The starting design is a 63-residue minibinder that sits against a mycobacterial protein containing the allosteric (dimerisation) domain of 2-isopropylmalate synthase, LeuA.

Target sequence: MDVPLPRGLREEAHAPTFQAFLAQYPPSPGPLQLNRWICVDEGRPATRWGPQARNYQATLAFGDRVSTSSATACGPVAALTEMLYQRGIAVELTAFHQLPAGEHTATFLRGSDGGRSEWGLGLADDPTSSALHAVIACANRLLSS

Starting binder: MKAYKLNENYYLLVFYDDKPKKYEYALIEKNGNVVGSKADDADEDEVVEKAKKYFYEEYIKKQ

Computed backbone of the complex, before any changes:
Amino acid sequence: MDVPLPRGLREEAHAPTFQAFLAQYPPSPGPLQLNRWICVDEGRPATRWGPQARNYQATLAFGDRVSTSSATACGPVAALTEMLYQRGIAVELTAFHQLPAGEHTATFLRGSDGGRSEWGLGLADDPTSSALHAVIACANRLLSS
Amino acid sequence: MKAYKLNENYYLLVFYDDKPKKYEYALIEKNGNVVGSKADDADEDEVVEKAKKYFYEEYIKKQ
Repeated sequence: MDVPLPRGLREEAHAPTFQAFLAQYPPSPGPLQLNRWICVDEGRPATRWGPQARNYQATLAFGDRVSTSSATACGPVAALTEMLYQRGIAVELTAFHQLPAGEHTATFLRGSDGGRSEWGLGLADDPTSSALHAVIACANRLLSS
Repeated sequence: MKAYKLNENYYLLVFYDDKPKKYEYALIEKNGNVVGSKADDADEDEVVEKAKKYFYEEYIKKQ
């Protein structure tokens, strides 16, 4: 097979196979959707001291309510979790795995709300979108319990 | 593991489990929700095309 699941992921999820992982990942559509994502200062070049905090905006839907959120952070995942936190949705990342899936990127992310943990799965053409979808999936699963 | 984009809203995720030597398929919505899954121990040839047809007929066409 093209790429096996990482050993870290198998150990963290207690799932020796993908089938075992799916068994603990029941459907949970949830109310939260990420409709738009933009880095407001995307064209700003990195300094020779490395990447700096950037301004992000997102359109988030919760059920049929749609609103725009903003955050300043050193990366898109941190920005999204901050936007969710501002809405009372806590997602602290406790595991993060990205792997190639053919022409796409798969993200397996575990997050905690302080009381329990859930996995989120994201699929997209690029690593950033894949990770953002995984955060949303994780948040929805935390909300459904 | 491979993912196939079926349309704007759905991905097919395919993984081969060595024990019990089966293909695992999962239909994944854009938001990361797993809509359905299936295992098939058929020949490696055409397994992906079978999965695409199955999920299209059972889930995607009906939406």

The binder's strands lie across a target helix, with Leu13 and Phe15 against the target's Phe18. Binder Tyr11 and Ile28 meet a neighbouring target strand at Leu123, while Val34, in a binder loop, rests on the target's Tyr25. At the binder's N-terminus, Met1 and Ala3 form backbone hydrogen bonds with the target's Val3 and Ala101, respectively.

All structures and outcomes here come from computation, not from measurement.

## Round 1: Pro20Lys

Binder Pro20 sits in a loop and makes no lasting contact with the target. What does Pro20Lys do?

Predicted affinity falls, and the starting design stays. The variant cannot be placed reliably on the target. Contacts offer no explanation, though proline's rigidity may help shape the loop.

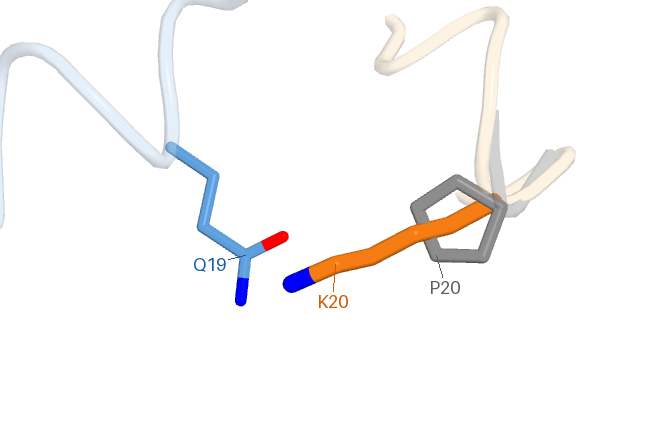
Pro20Lys, overlaid on the earlier pose near target Gln19, with the old side chain gray, the new one orange and the target blue. Dashes in these pictures mark polar contacts in a single prediction; the discussion ignores those that don't recur across predictions.

## Round 2: Asp17Ser

On the binder's second strand, Asp17 touches target Thr17 and hydrogen-bonds to the backbone of target Phe18. How does Asp17Ser compare?

It scores about level with the starting design and is not kept. Serine holds no steady contact, suggesting that aspartate's interactions add little in this design.

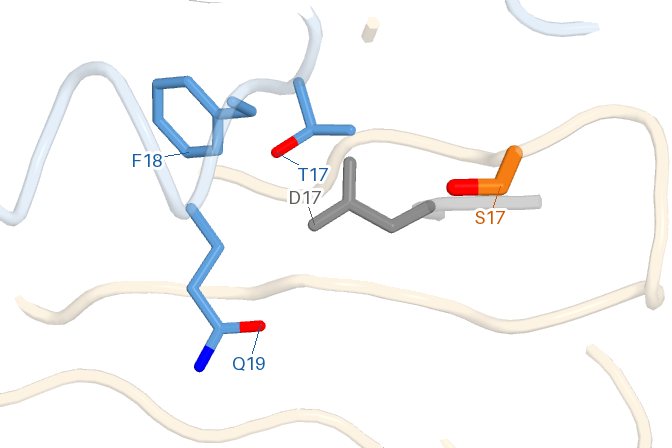
Asp17Ser beside target Thr17, Phe18 and Gln19.

## Round 3: Ser37Tyr

Ser37, on the binder's fourth strand, only grazes target Leu22. What follows from Ser37Tyr?

The modelled interface improves greatly, making this the best design so far. Tyrosine lies against target Gln19 and Leu22, probably covering helix surface that serine is too short to reach. Elsewhere, binder Asn33 gains a hydrogen bond to target Arg141 and binder Val34 gains a backbone hydrogen bond with target Tyr25, while binder Glu24 leaves target Gln19.

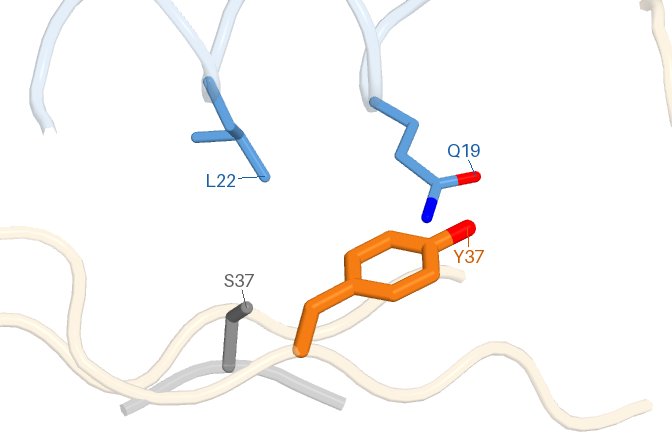
Ser37Tyr with target Gln19 and Leu22.

## Round 4: Val34Lys

Binder Val34 now nestles against target Leu22 and Tyr25, bonding to the latter backbone to backbone. What happens with Val34Lys?

The change is predicted to weaken binding severely and is discarded. No dependable placement emerges. A long, charged side chain probably suits this hydrophobic spot less well than compact valine.

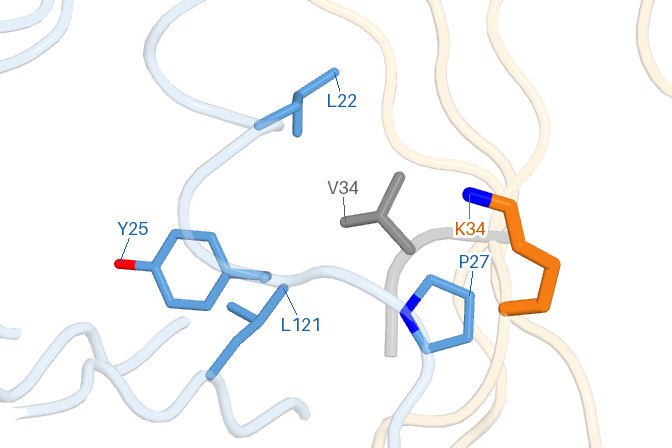
Val34Lys, overlaid on the earlier pose, among target Leu22, Tyr25, Pro27 and Leu121.

## Round 5: Leu13Gln

From the binder's second strand, Leu13 presses on target Phe18. How does Leu13Gln fare?

It scores far below the best design so far, so leucine stays. The binder's position becomes uncertain, plausibly because a polar amide replaces hydrocarbon beside the aromatic ring and finds no good hydrogen-bond partner.

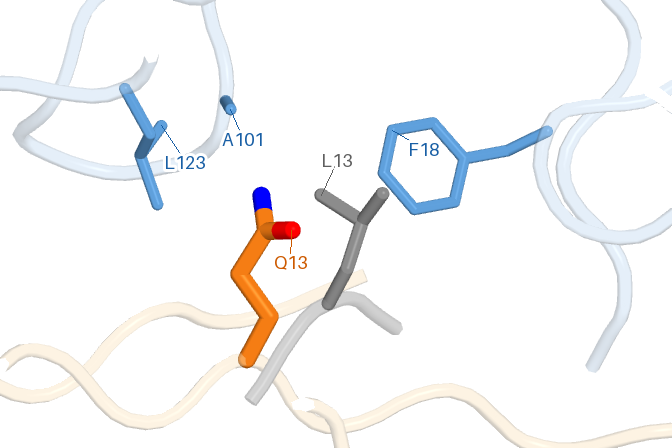
Leu13Gln near target Phe18, Ala101 and Leu123.

## Round 6: Val34Pro

Binder Val34 offers both side-chain packing and a backbone hydrogen bond to target Tyr25. What is the effect of Val34Pro?

Predicted affinity falls sharply, and the change is dropped. Proline still meets target Leu22 and Tyr25, but the backbone bond disappears and binder Tyr37 loses target Leu22. Proline has no amide hydrogen to donate and restricts the backbone's shape, either of which could explain the loss.

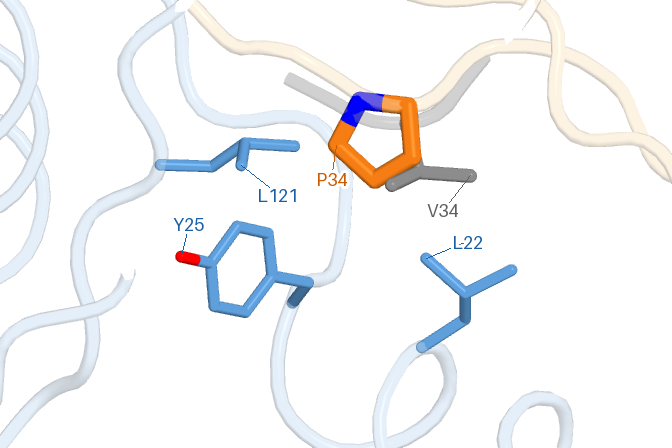
Val34Pro with target Leu22, Tyr25 and Leu121.

## Round 7: Asp17Ser

In the binder carrying Tyr37, Asp17 has no steady target partner. What does Asp17Ser do in this setting?

This time it is predicted to be very harmful, and aspartate stays. The variant has no trustworthy bound arrangement. Contacts do not explain the difference from round 2, a warning that a result may not transfer between closely related designs.

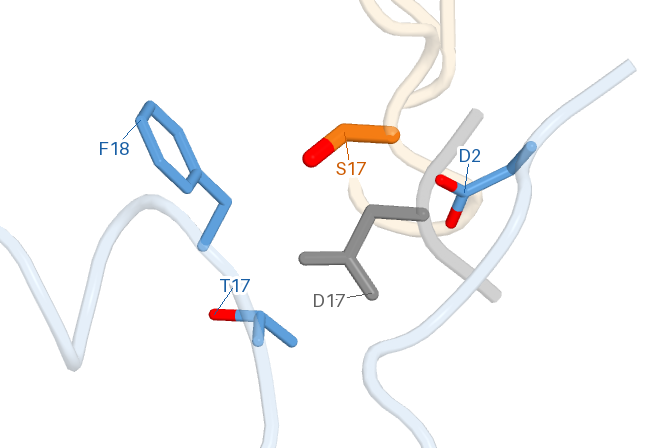
Asp17Ser near target Asp2, Thr17 and Phe18.

## Round 8: Met1Ile

Binder Met1 touches target Phe108 and pairs its backbone with target Val3. Where does Met1Ile lead?

The modelled interface deteriorates badly, and the change is set aside. The binder can no longer be positioned with confidence. Isoleucine is also hydrophobic, but its shorter, branched side chain may not reach where flexible methionine does.

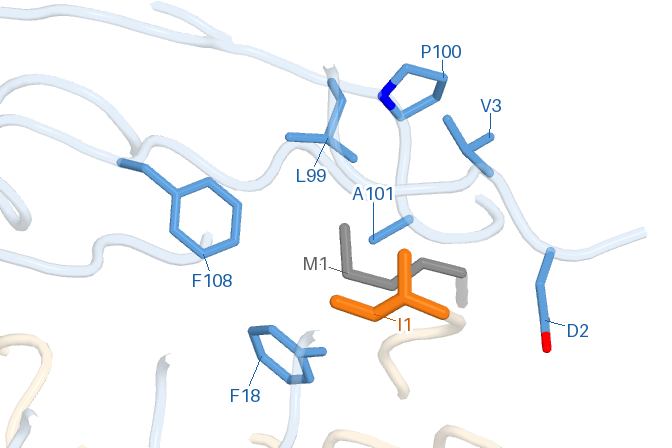
Met1Ile among target Val3, Phe18, Leu99 and Phe108.

## Round 9: Phe15Trp

Phe15, on the binder's second strand, contacts target Pro4 and Phe18. What comes of Phe15Trp?

Predicted affinity rises, and Trp15 joins Tyr37 in the best design so far. Tryptophan spans target Phe18 and Leu22, so its larger ring probably covers the helix's hydrophobic face more fully. Binder Met1 also reaches target Phe18, although binder Glu24 loses that residue and Tyr37 gives up target Leu22.

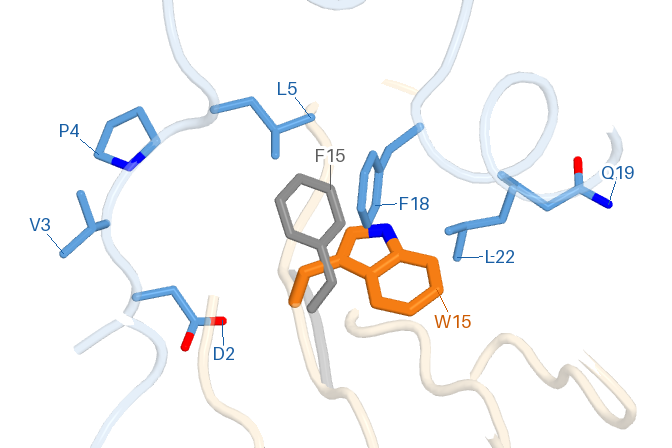
Phe15Trp with target Pro4, Phe18, Gln19 and Leu22.

## Round 10: Val34Pro

With Trp15 in place, binder Val34 still touches target Leu22 and Tyr25 and keeps its backbone bond. How does Val34Pro fare now?

It scores far below the best design so far and is not adopted. Proline retains only the packing against target Tyr25. Binder Trp15 picks up target Leu5, but binder Leu13 and Asn33 lose target Phe18 and Pro26, respectively. Both proline variants lack the backbone bond, which supports the idea that it matters.

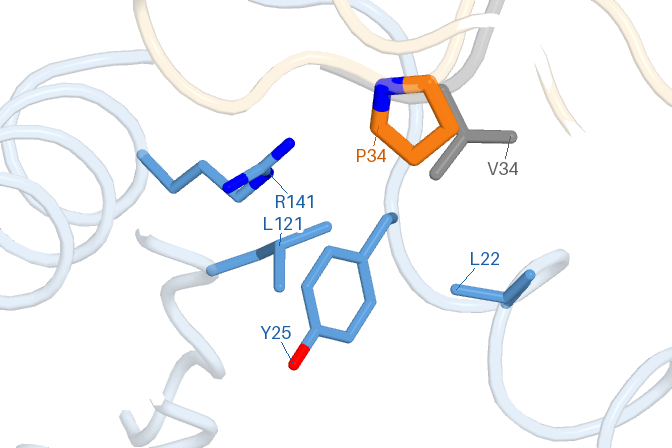
Val34Pro near target Leu22, Tyr25, Leu121 and Arg141.

## Round 11: Ala26Val

Ala26, on the binder's third strand, just brushes target Leu22. What does Ala26Val bring?

The change is predicted to weaken binding greatly, so alanine remains. Valine and binder Tyr37 both contact target Leu22, and binder Met1 gains a backbone bond with target Gly102. However, binder Met1 and Leu13 lose target Phe18, binder Asn33 loses its bond to target Arg141, and binder Glu44 approaches the similarly charged target Asp2. The extra bulk may shift the binder off more valuable contacts.

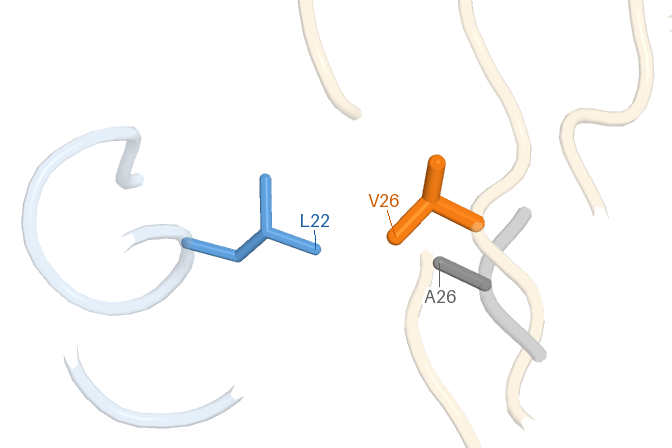
Ala26Val beside target Leu22.

## Round 12: Lys2Ile

Lys2, on the binder's first strand, makes only glancing contact with the target's Met1, Asp2, Ala101 and Gly102. What happens with Lys2Ile?

Predicted affinity falls steeply, and lysine is retained. Isoleucine settles against the target's Met1. That contact does not explain the drop, though the position may prefer a polar side chain.

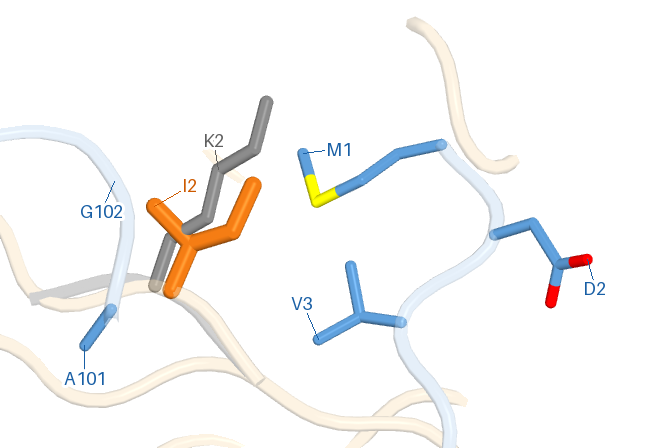
Lys2Ile with target Met1, Asp2, Ala101 and Gly102.

## Round 13: Lys2Asn

Binder Lys2 still skims the target's N-terminus and the target loop holding Gly102. How does Lys2Asn compare?

It is predicted to be harmless, but brings no clear gain and is not carried forward. Asparagine hydrogen-bonds to the backbone of target Gly102, and binder Met1 gains contact with target Leu5. A polar replacement seems acceptable here even without a positive charge.

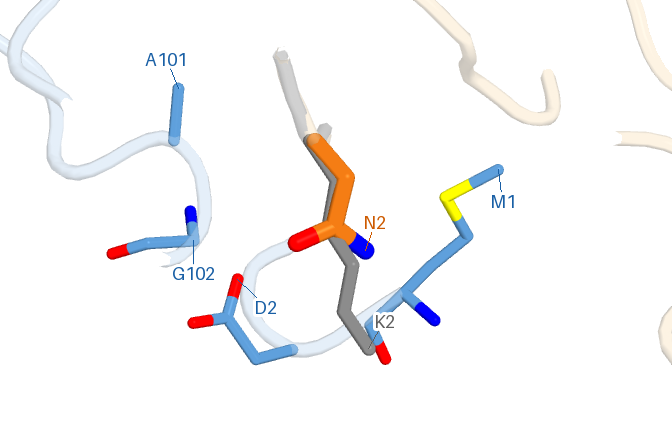
Lys2Asn near target Met1, Asp2, Ala101 and Gly102.

## Round 14: Met1His

Binder Met1 now lies among target Phe18, Leu99 and Phe108, with its backbone bonded to target Val3. What is the effect of Met1His?

The modelled interface deteriorates severely, and methionine stays. No reliable placement is found. Taken with the isoleucine result, this suggests that the hydrophobic cluster suits a slender, flexible chain better than a branched one or a polar ring.

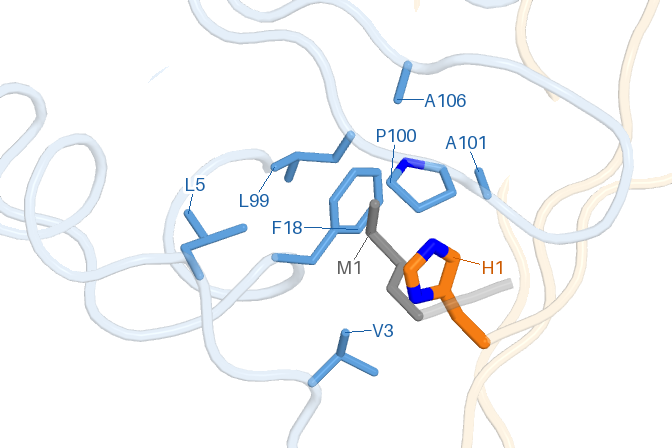
Met1His among target Val3, Leu5, Phe18 and Leu99.

## Round 15: Asp17Ala

In the best design so far, binder Asp17 forms a salt bridge with target Arg10 and a hydrogen bond to the backbone of target Phe18. What does Asp17Ala do?

Predicted affinity hardly moves, and the change is not kept. Alanine has no lasting target contact, while the backbone of binder Met1 gains a hydrogen bond to target Asp2. The salt bridge may be worth little, as is common where water competes for the charges.

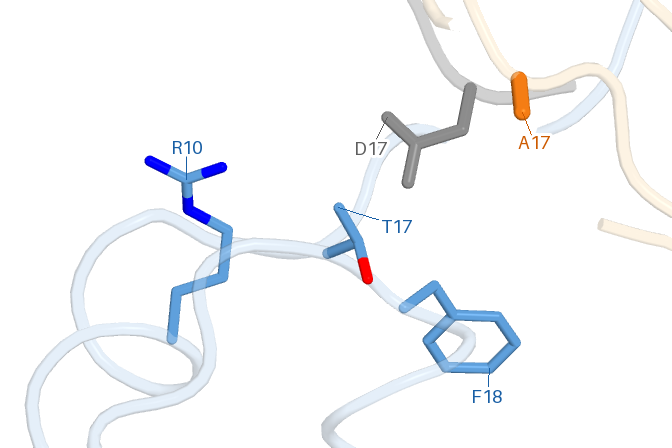
Asp17Ala with target Arg10, Thr17 and Phe18.

## Round 16: Asp17Glu

Asp17Glu lengthens the binder side chain that reaches target Arg10 and Phe18 while keeping its charge. How does it fare?

The variant scores about the same as the best design so far, which stands. Glutamate only brushes target Leu5 and Phe18, and the salt bridge is gone. Again, that pairing appears dispensable.

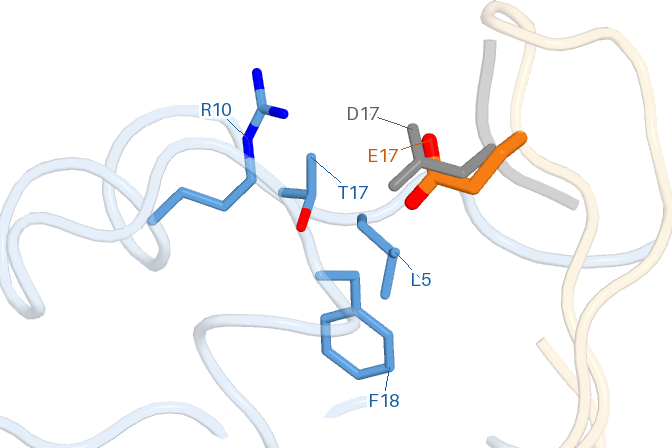
Asp17Glu near target Leu5, Arg10, Thr17 and Phe18.

## Round 17: Tyr23Lys

Tyr23, on the binder's third strand, has only faint contact with target Asp2. What follows from Tyr23Lys?

The change is predicted to be very harmful and is discarded. Lysine forms no steady target contact, despite the nearby negative charge. The contacts leave the loss unexplained, though tyrosine may help support the binder's own fold.

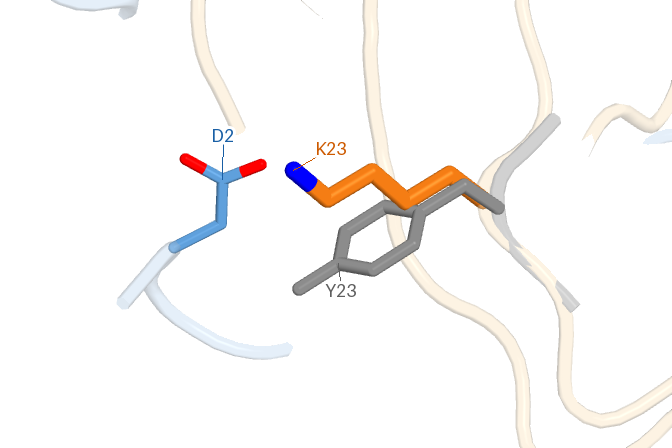
Tyr23Lys beside target Asp2.

## Round 18: Asp17Val

Binder Asp17 still pairs with target Arg10 and bonds to the backbone of target Phe18. What comes of Asp17Val?

It is predicted to strengthen binding and becomes part of the best design so far. Valine gives up both polar interactions and rests against target Asp2. Removing the charge is unlikely to be the whole reason, since alanine and serine bring no gain. Valine's branched shape, which favors strands, may steady this segment while adding some packing.

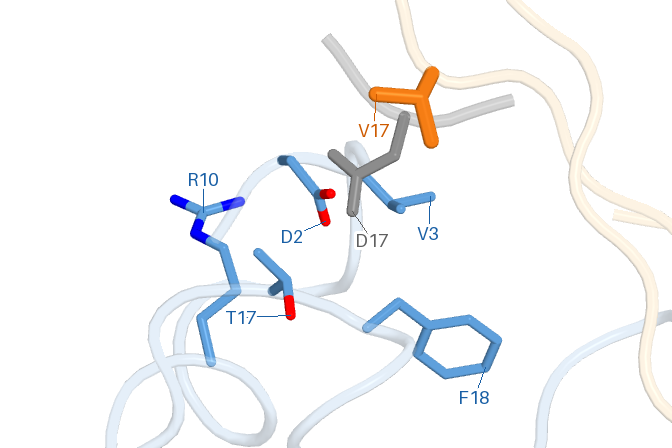
Asp17Val with target Asp2, Arg10, Thr17 and Phe18.

## Round 19: Ala3Ser

Ala3, on the binder's first strand, sits against target His104, and its backbone hydrogen-bonds to target Ala101 and His104. What does Ala3Ser do?

Predicted affinity falls sharply, so alanine stays. Serine hydrogen-bonds to target His104, but the binder sits differently and the backbone pairing with target Ala101 is lost. The hydroxyl may be hard to accommodate in the original close fit.

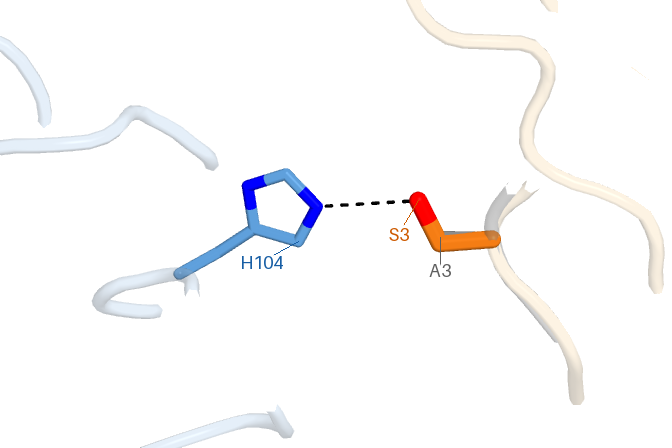
Ala3Ser at target His104, with the earlier binder overlaid on the new pose.

## What this target wants

The best design overall carries Ser37Tyr, Phe15Trp and Asp17Val. It scores far above the starting design, and its interface is predicted with confidence.

Final binder: MKAYKLNENYYLLVWYVDKPKKYEYALIEKNGNVVGYKADDADEDEVVEKAKKYFYEEYIKKQ

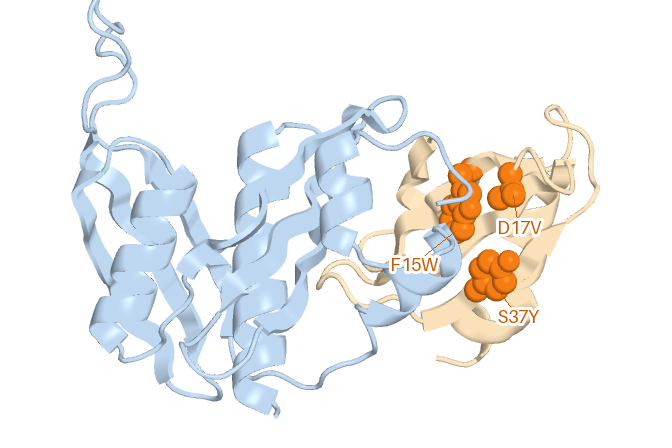
The final complex, with the target pale blue, the binder pale orange and the side chains that differ from the start as orange spheres.

The predictions favor broad coverage of the target helix bearing Phe18, Gln19 and Leu22. On the binder, that means leucine at 13 and large aromatic side chains at 15 and 37, with Tyr37 giving the largest predicted gain. Valine is preferred at binder position 17, even over a salt bridge. Binder Tyr11 and Ile28 cover target His104, Leu121 and Leu123, and binder Asn33 bonds to target Arg141, though no round tests these positions.

The predictions also favor preserving backbone pairing and the snug packing around it, with binder Ala3 at target Ala101 and His104, and binder Val34 at target Tyr25. Binder position 1 does best with flexible methionine against target Phe18, Leu99 and Phe108, and position 2 with a polar residue.

The binder changes they disfavor are polar or charged side chains at the hydrophobic positions 1, 13 and 34, proline at 34, isoleucine at 1 or 2, and added bulk at the alanines at 3 and 26. Serine at 17 is risky, and lysine in place of Pro20 or Tyr23 is predicted to cost affinity even though those residues have little or no contact with the target.